# Nanobody mutations against a DUF3127 protein

The target is a DUF3127 domain-containing protein from Chryseobacterium.

Target sequence: MELIAVIKRIYPIQYFKNNFQKREFIVLTEERFPQKLIIEVHNLRTDIVDPFKVGDRVRIGINIIGCEYIDRNNTVKYFNNIVAWKIVHMT

Starting nanobody, numbered sequentially along its chain: QVQLQESGGGLVQAGGSLRLSCAASGNSSSIGVAGWYRQAPGKEREFVAGIYSTYTFYADSVKGRFTISRDNAKNTVYLQMNSLKPEDTAVYYCAAPREGELREYWGQGTQVTVSS

This is the structural model for those sequences.
Amino acid sequence: MELIAVIKRIYPIQYFKNNFQKREFIVLTEERFPQKLIIEVHNLRTDIVDPFKVGDRVRIGINIIGCEYIDRNNTVKYFNNIVAWKIVHMT
Amino acid sequence: QVQLQESGGGLVQAGGSLRLSCAASGNSSSIGVAGWYRQAPGKEREFVAGIYSTYTFYADSVKGRFTISRDNAKNTVYLQMNSLKPEDTAVYYCAAPREGELREYWGQGTQVTVSS
Repeated sequence: MELIAVIKRIYPIQYFKNNFQKREFIVLTEERFPQKLIIEVHNLRTDIVDPFKVGDRVRIGINIIGCEYIDRNNTVKYFNNIVAWKIVHMT
Repeated sequence: QVQLQESGGGLVQAGGSLRLSCAASGNSSSIGVAGWYRQAPGKEREFVAGIYSTYTFYADSVKGRFTISRDNAKNTVYLQMNSLKPEDTAVYYCAAPREGELREYWGQGTQVTVSS
């Protein structure tokens, strides 16, 4: 699945246990009703963001990931993440 | 369903050079990221170098000494290691996540030992 968007913000790398790391960035999609999305890259892919800067128009390959979580009160919660595997310039 | 095989490790004196190779088999022949990590005894695995499209990335400890490259026709990633130091002694692993997937694939590792 691919998106065309403009990069609006890039956050620093976040480090977690078990050698997991991620980087988040904000994009504005190019569509009739533009959407502000937070997108992640994981592990080795955290570096693929480095060649890009705020204002760059990009094509992004993504996966949508979801999980179910049951909290201490037995309330079921759902989380979705947009995870990028490819970022390329659009000129 | 990507299999990665590292080669080119060995014993070398400080100041010497080695070239590591990582051959990929299976569905790995697309534009993607590939990289090298290393793990010394008693230490956590650390990033060494990465390649994505025409971009290359290096850990500060290896900048100017190591060069990552790729031969897409051979489906192989290389790490040229020059001016080796005893601190570079580690098992070197290559990693290449499959295009379109989140899963990372890792080789079994190749030992590099740098004697002083």

All structures and binding outcomes here are predicted by computer, not measured in a laboratory.

## Trial 1

Problem: The baseline, the best design so far, is the starting nanobody. In its CDR2, Y55 rests against target P51, and F57 against D47 and P51. What does Y55I + F57Y do?

Solution: It scores far below the baseline, which stays unchanged. No reliable binding pose emerges. Aromatic rings stack well on proline, so losing the ring at 55 may matter, though either mutation could be responsible.

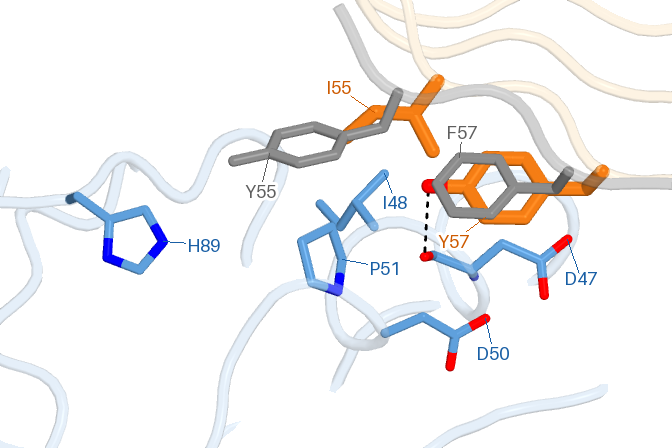
Y55I and F57Y near target D47 and P51, with old side chains gray, new ones orange and target residues blue. Only one of the repeated predictions is pictured each time, with dashes for its possible hydrogen bonds; the text follows the consensus of the predictions, so the two can differ.

## Trial 2

Problem: A34 in CDR1 grazes target L44, while R98 in CDR3 hydrogen-bonds through its backbone to target R45. How does A34V + R98L fare?

Solution: The variant ranks lower and is dropped. V34 still only grazes L44, and L98 keeps the backbone bond, but binder P97 loses its packing on L44. The substitutions may disturb the neighboring loop without adding useful contact.

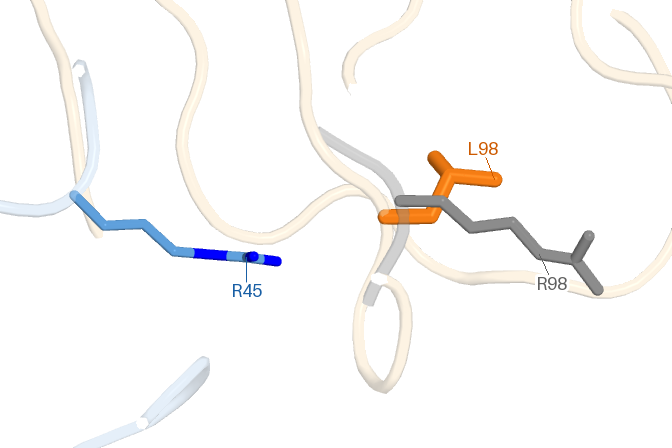
R98L beside target R45.

## Trial 3

Problem: Y55 touches target P51. E104 in CDR3 lies against target N43 and hydrogen-bonds to the backbone of L44. What follows from Y55M + E104Y?

Solution: Predicted binding is much weaker, and the binder's placement becomes uncertain. Flexible methionine may cover proline poorly, or bulky tyrosine may fail to reproduce glutamate's bond.

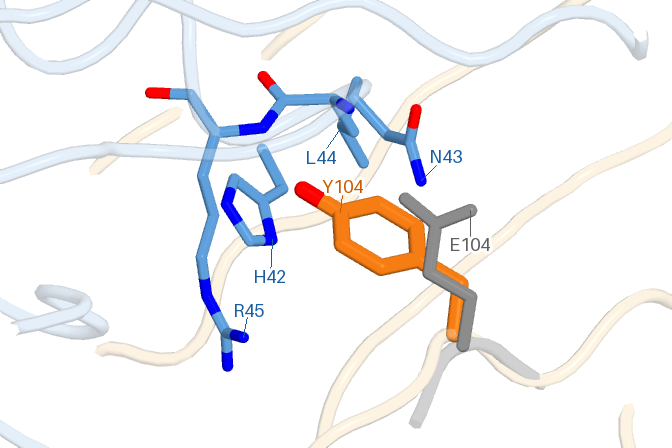
E104Y, overlaid on the baseline pose, near target N43 and L44.

## Trial 4

Problem: F57 contacts target D47 and P51, and the backbone of G100 in CDR3 bonds to target N63. How does F57I + G100W compare?

Solution: It underperforms badly in silico, with no dependable pose. Isoleucine lacks phenylalanine's flat face, and tryptophan adds bulk where there was no side chain; either could upset the fit.

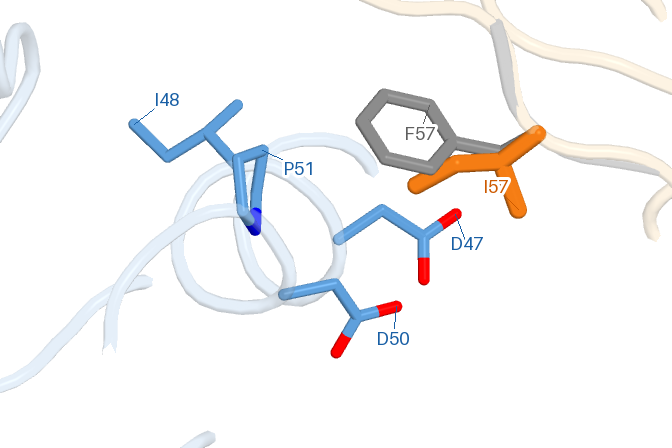
F57I, superimposed on the baseline pose, beside target D47 and P51.

## Trial 5

Problem: A34 only brushes target L44, whereas L102 in CDR3 nestles against target N63, I65 and V83. What is the effect of A34Y + L102N?

Solution: A much weaker binder is expected, and no trustworthy complex forms in the model. Polar asparagine is probably a poor partner for nonpolar I65 and V83, and tyrosine may be too large for position 34.

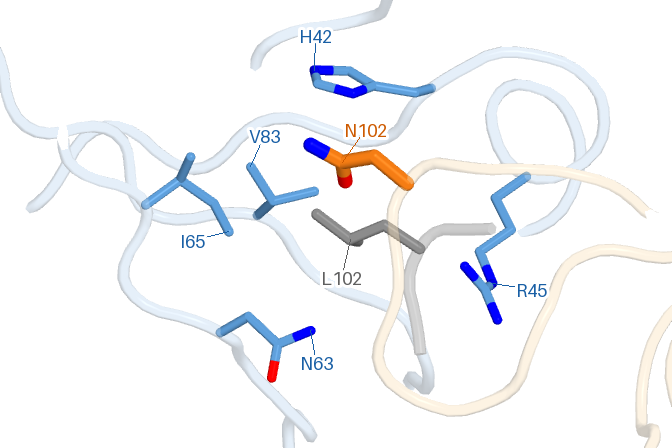
L102N among target N63, I65 and V83.

## Trial 6

Problem: A34 sits at the edge of target L44, and F57 leans on D47 and P51. Where does A34F + F57M rank?

Solution: It ranks far lower, without a credible pose. A large ring at 34 could crowd the nanobody's own fold, but the lost ring at 57 is also a possible cause.

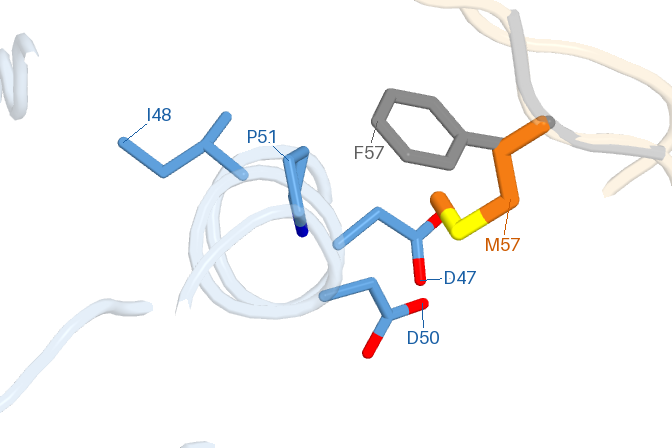
F57M, placed on the baseline pose, near target D47 and P51.

## Trial 7

Problem: F57 meets target D47 and P51, while E101 in CDR3 makes a backbone hydrogen bond to target R45. What happens with F57H + E101Y?

Solution: The pair scores below the baseline, and its pose is unresolved. Histidine is smaller and more polar than phenylalanine, and tyrosine removes a negative charge near R45. Either change might contribute.

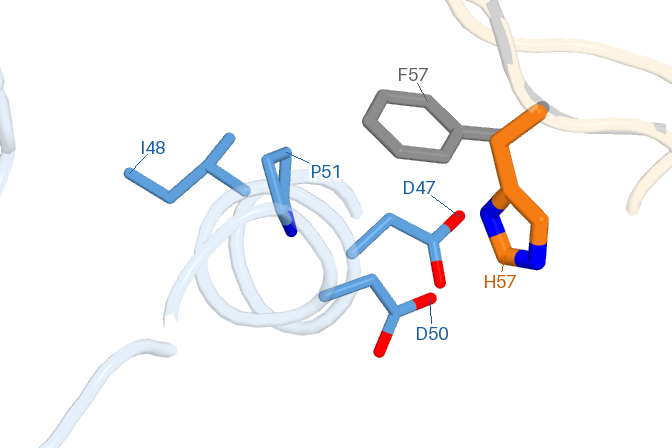
F57H, laid over the baseline pose, with target D47 and P51.

## Trial 8

Problem: In CDR3, P97 presses against target L44 and R45, and R103 has no lasting target contact. How does P97A + R103G perform?

Solution: It is predicted to bind much more tightly and becomes the baseline. A97 only skims L44 and R45, and G103 skims R45. Binder L102 gains a backbone hydrogen bond to R45, and F57 reaches target D50. Meanwhile, framework F47 loses contact with L44, and E104 loses both N43 and L44.

This mixed exchange does not explain so large a gain. Removing proline's constraint may let the loop settle, or removing arginine may ease repulsion from R45; neither mutation is tested alone.

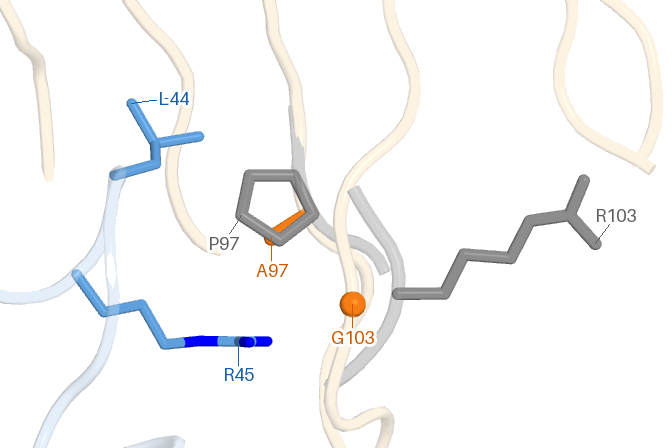
P97A and R103G beside target L44 and R45.

## Trial 9

Problem: F57 now touches target D47, D50 and P51, and A96 at the base of CDR3 grazes L44. What does F57R + A96I bring?

Solution: The variant ranks below the new baseline and is set aside. R57 forms salt bridges with D47 and D50 but gives up P51. I96 still only grazes L44, although binder A95 now packs on L44, and A97 on L44 and R45. Exposed salt bridges may not repay the loss of aromatic packing, or isoleucine may strain the loop.

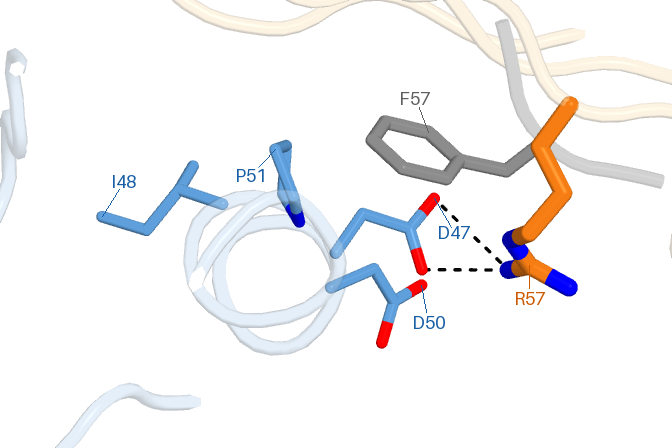
F57R with target D47, D50 and P51.

## Trial 10

Problem: Y52 in CDR2 lies on target I48 and hydrogen-bonds to the backbone of I87. R98's backbone bonds to target R45. How does Y52L + R98Q fare?

Solution: It scores far below the baseline and has no reliable pose. Glutamine can in principle keep a backbone bond, whereas leucine has no hydroxyl to offer I87, making Y52L the likelier cause.

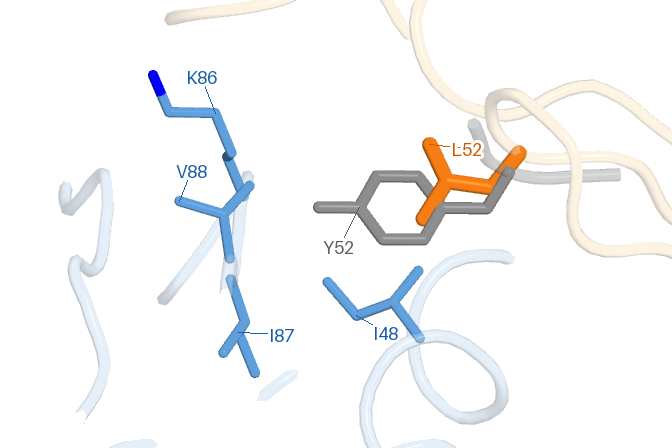
Y52L near target I48 and I87.

## Trial 11

Problem: Y52 contacts target I48 and I87, while A95, just before the CDR3 loop's tip-ward rise, brushes L44. What comes of Y52F + A95L?

Solution: Much weaker binding is predicted. F52 packs on I48 and K86, but the I87 bond is gone, and L95 makes no firmer contact. Binder E104 regains its bond to L44, while framework Y37 leaves L44 and L102 loses its bond to R45. The missing hydroxyl plausibly matters, though the larger residue at 95 may share the blame.

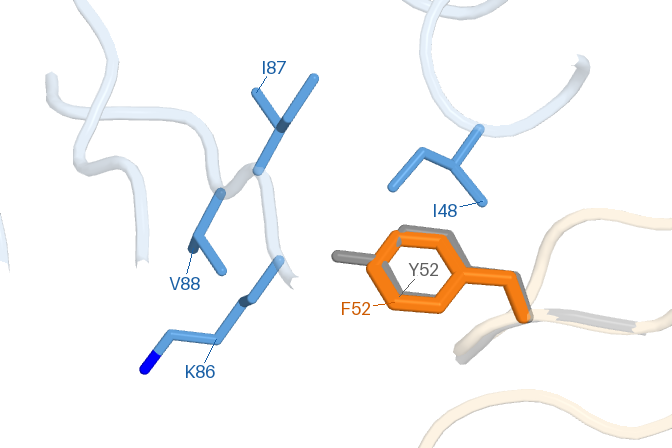
Y52F beside target I48, K86 and I87.

## Trial 12

Problem: Y52 links target I48 and I87, and E101's backbone bonds to target R45. How does Y52L + E101Y compare?

Solution: It falls far below the baseline in rank, with no convincing placement. Both mutations have appeared in earlier losing pairs. Losing the hydroxyl at 52 and the charge at 101 could each be costly.

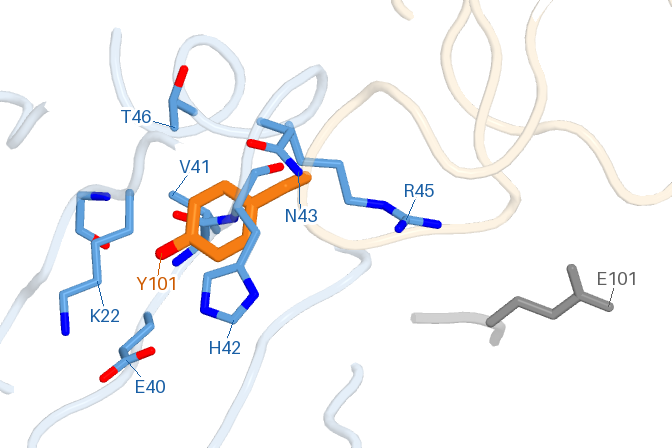
E101Y, overlaid on the baseline pose, near target H42, N43 and R45.

## Trial 13

Problem: Y55 rests on target P51, and E101 holds target R45 through its backbone. What does Y55W + E101N do?

Solution: The variant is expected to be a far weaker binder, and its pose is uncertain. Keeping an aromatic ring at 55 does not protect this pair. Tryptophan may be too large, or asparagine may lack the charge and reach needed at 101.

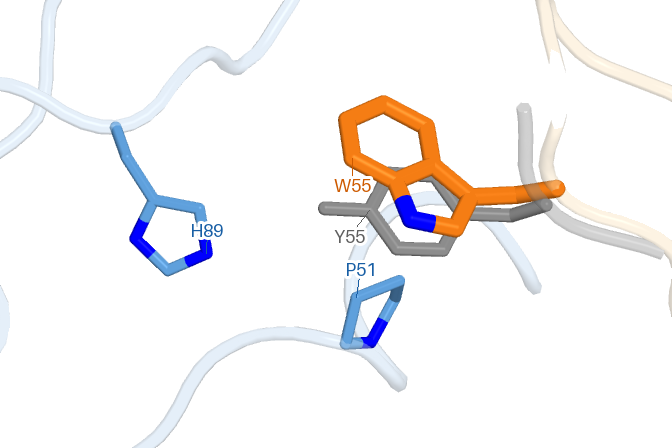
Y55W, superimposed on the baseline pose, with target P51 and H89.

## Trial 14

Problem: In CDR3, E99 lies against target W85, and G103 skims target R45. Where does E99D + G103Y rank?

Solution: It outperforms the baseline in silico and replaces it, with P97A carried along. D99 still packs on W85, while Y103 has no persistent target contact. Binder E104 recovers its hydrogen bond to the L44 backbone, and L102 loses its bond to R45. The contacts offer no clear explanation; a subtle change in loop shape is possible.

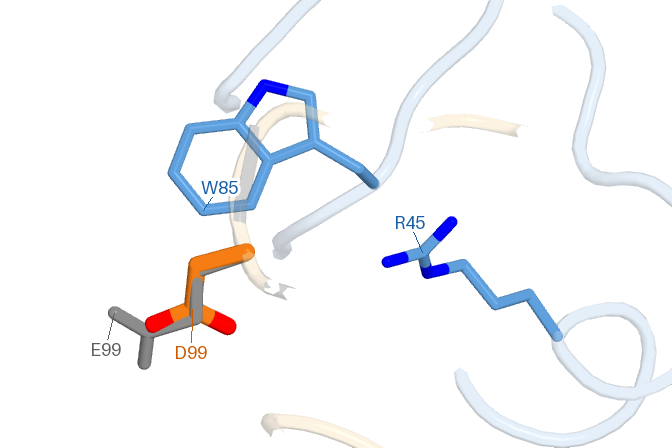
E99D beside target R45 and W85.

## Trial 15

Problem: A34 grazes target L44, and Y55 covers target P51. What is the effect of A34G + Y55E?

Solution: It scores below the baseline and is discarded. G34 still grazes L44 and E55 still packs on P51, so that contact does not require a ring. Glutamate may cover proline less well, or glycine may loosen the binder's fold.

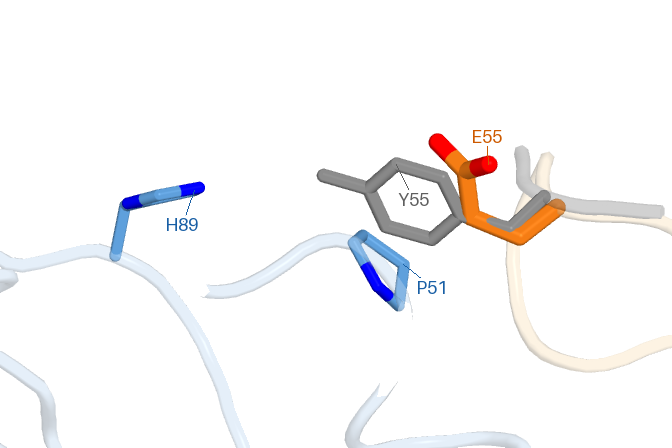
Y55E near target P51 and H89.

## Trial 16

Problem: R98 and E101 both hydrogen-bond to target R45 through their backbones. How does R98T + E101D perform?

Solution: Predicted binding weakens sharply, and no dependable pose remains. Aspartate keeps the negative charge, so charge at 101 is not sufficient in this pair. Its shorter reach, or threonine's branching near the backbone, may distort the loop around R45.

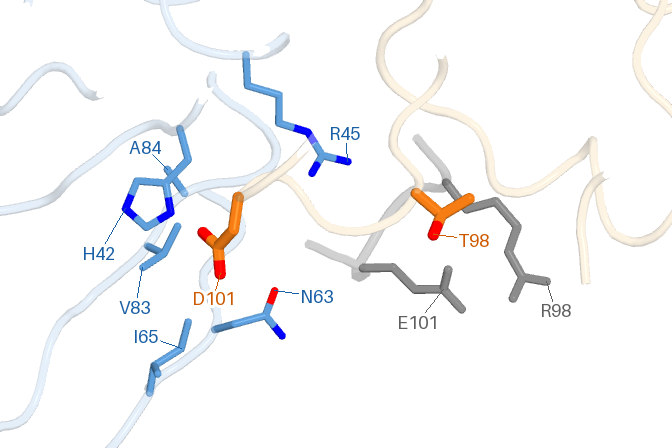
R98T and E101D, laid over the baseline pose, near target H42, R45 and N63.

## Trial 17

Problem: G35 in CDR1 lightly touches target L44, and Y55 contacts P51. What follows from G35Y + Y55L?

Solution: The variant ranks far lower, with its position on the target unresolved. Tyrosine at 35 may fill space that L44 needs, while leucine may be a poorer match for P51.

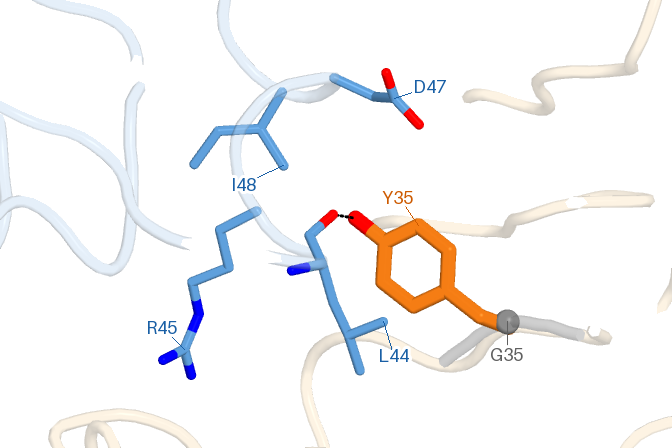
G35Y beside target L44, R45 and I48.

## Trial 18

Problem: F57 packs on target D47 and P51, and G100's backbone bonds to target N63. How does F57Y + G100Y fare?

Solution: It underperforms in silico, so the baseline stands. Y57 keeps D47 but loses P51. Y100 preserves the N63 bond and adds packing on target W85, so a ring can fit there. The lost proline contact, or lost glycine flexibility, may outweigh that addition.

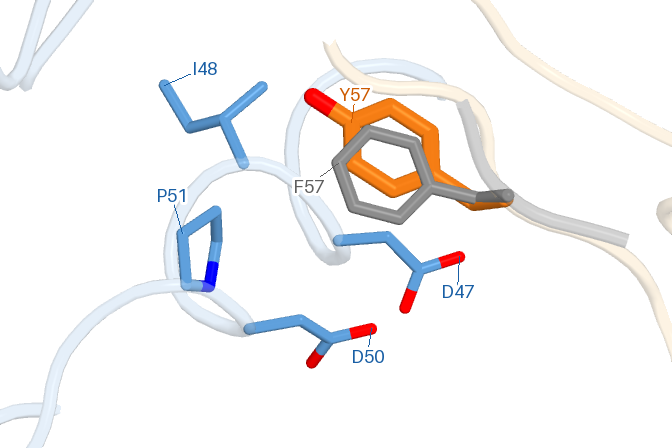
F57Y near target D47 and P51.

## The resulting design

The best design comes from trial 14 and differs from the start by P97A + E99D + R103Y. It ranks far higher than the starting nanobody, and its interface is predicted with confidence.

Final sequence: QVQLQESGGGLVQAGGSLRLSCAASGNSSSIGVAGWYRQAPGKEREFVAGIYSTYTFYADSVKGRFTISRDNAKNTVYLQMNSLKPEDTAVYYCAAARDGELYEYWGQGTQVTVSS

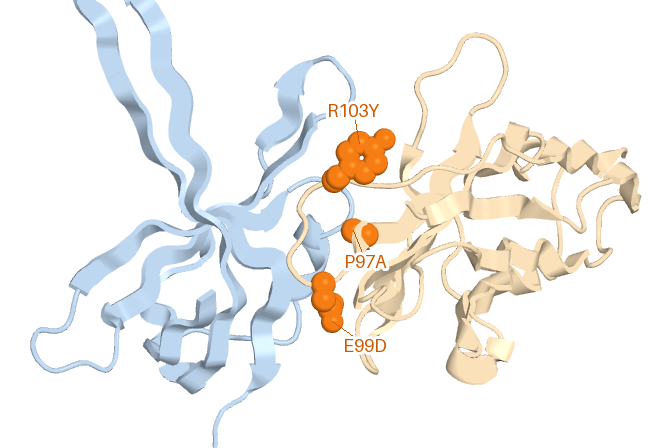
The final complex, with the target pale blue, the binder pale orange and side chains that differ from the start as orange spheres.

## What this target wants

Because mutations come in pairs, preferences at single positions remain inferences. The predictions favor a CDR3 whose backbone bonds to target R45 through binder positions 98 and 101, and to N63 through 100. They favor keeping R98, G100 and E101 there, with nonpolar L102 against target N63 and V83, and E104 against N43 and the L44 backbone. Both gains come from this loop and leave alanine at 97, aspartate at 99 against target W85, and tyrosine at 103, which makes no steady contact.

In CDR2, the predictions favor aromatic side chains: Y52, with its ring on target I48 and its hydroxyl available to the I87 backbone, Y55 on P51, and F57 on D47 and P51. Target L44 is met by binder V33 and Y37, with small residues nearby at 34, 35, 95 and 96.

The predictions argue against enlarging those small residues, replacing the CDR2 aromatics, making 102 polar or altering E101. Added salt bridges or packing do not by themselves signal tighter predicted binding.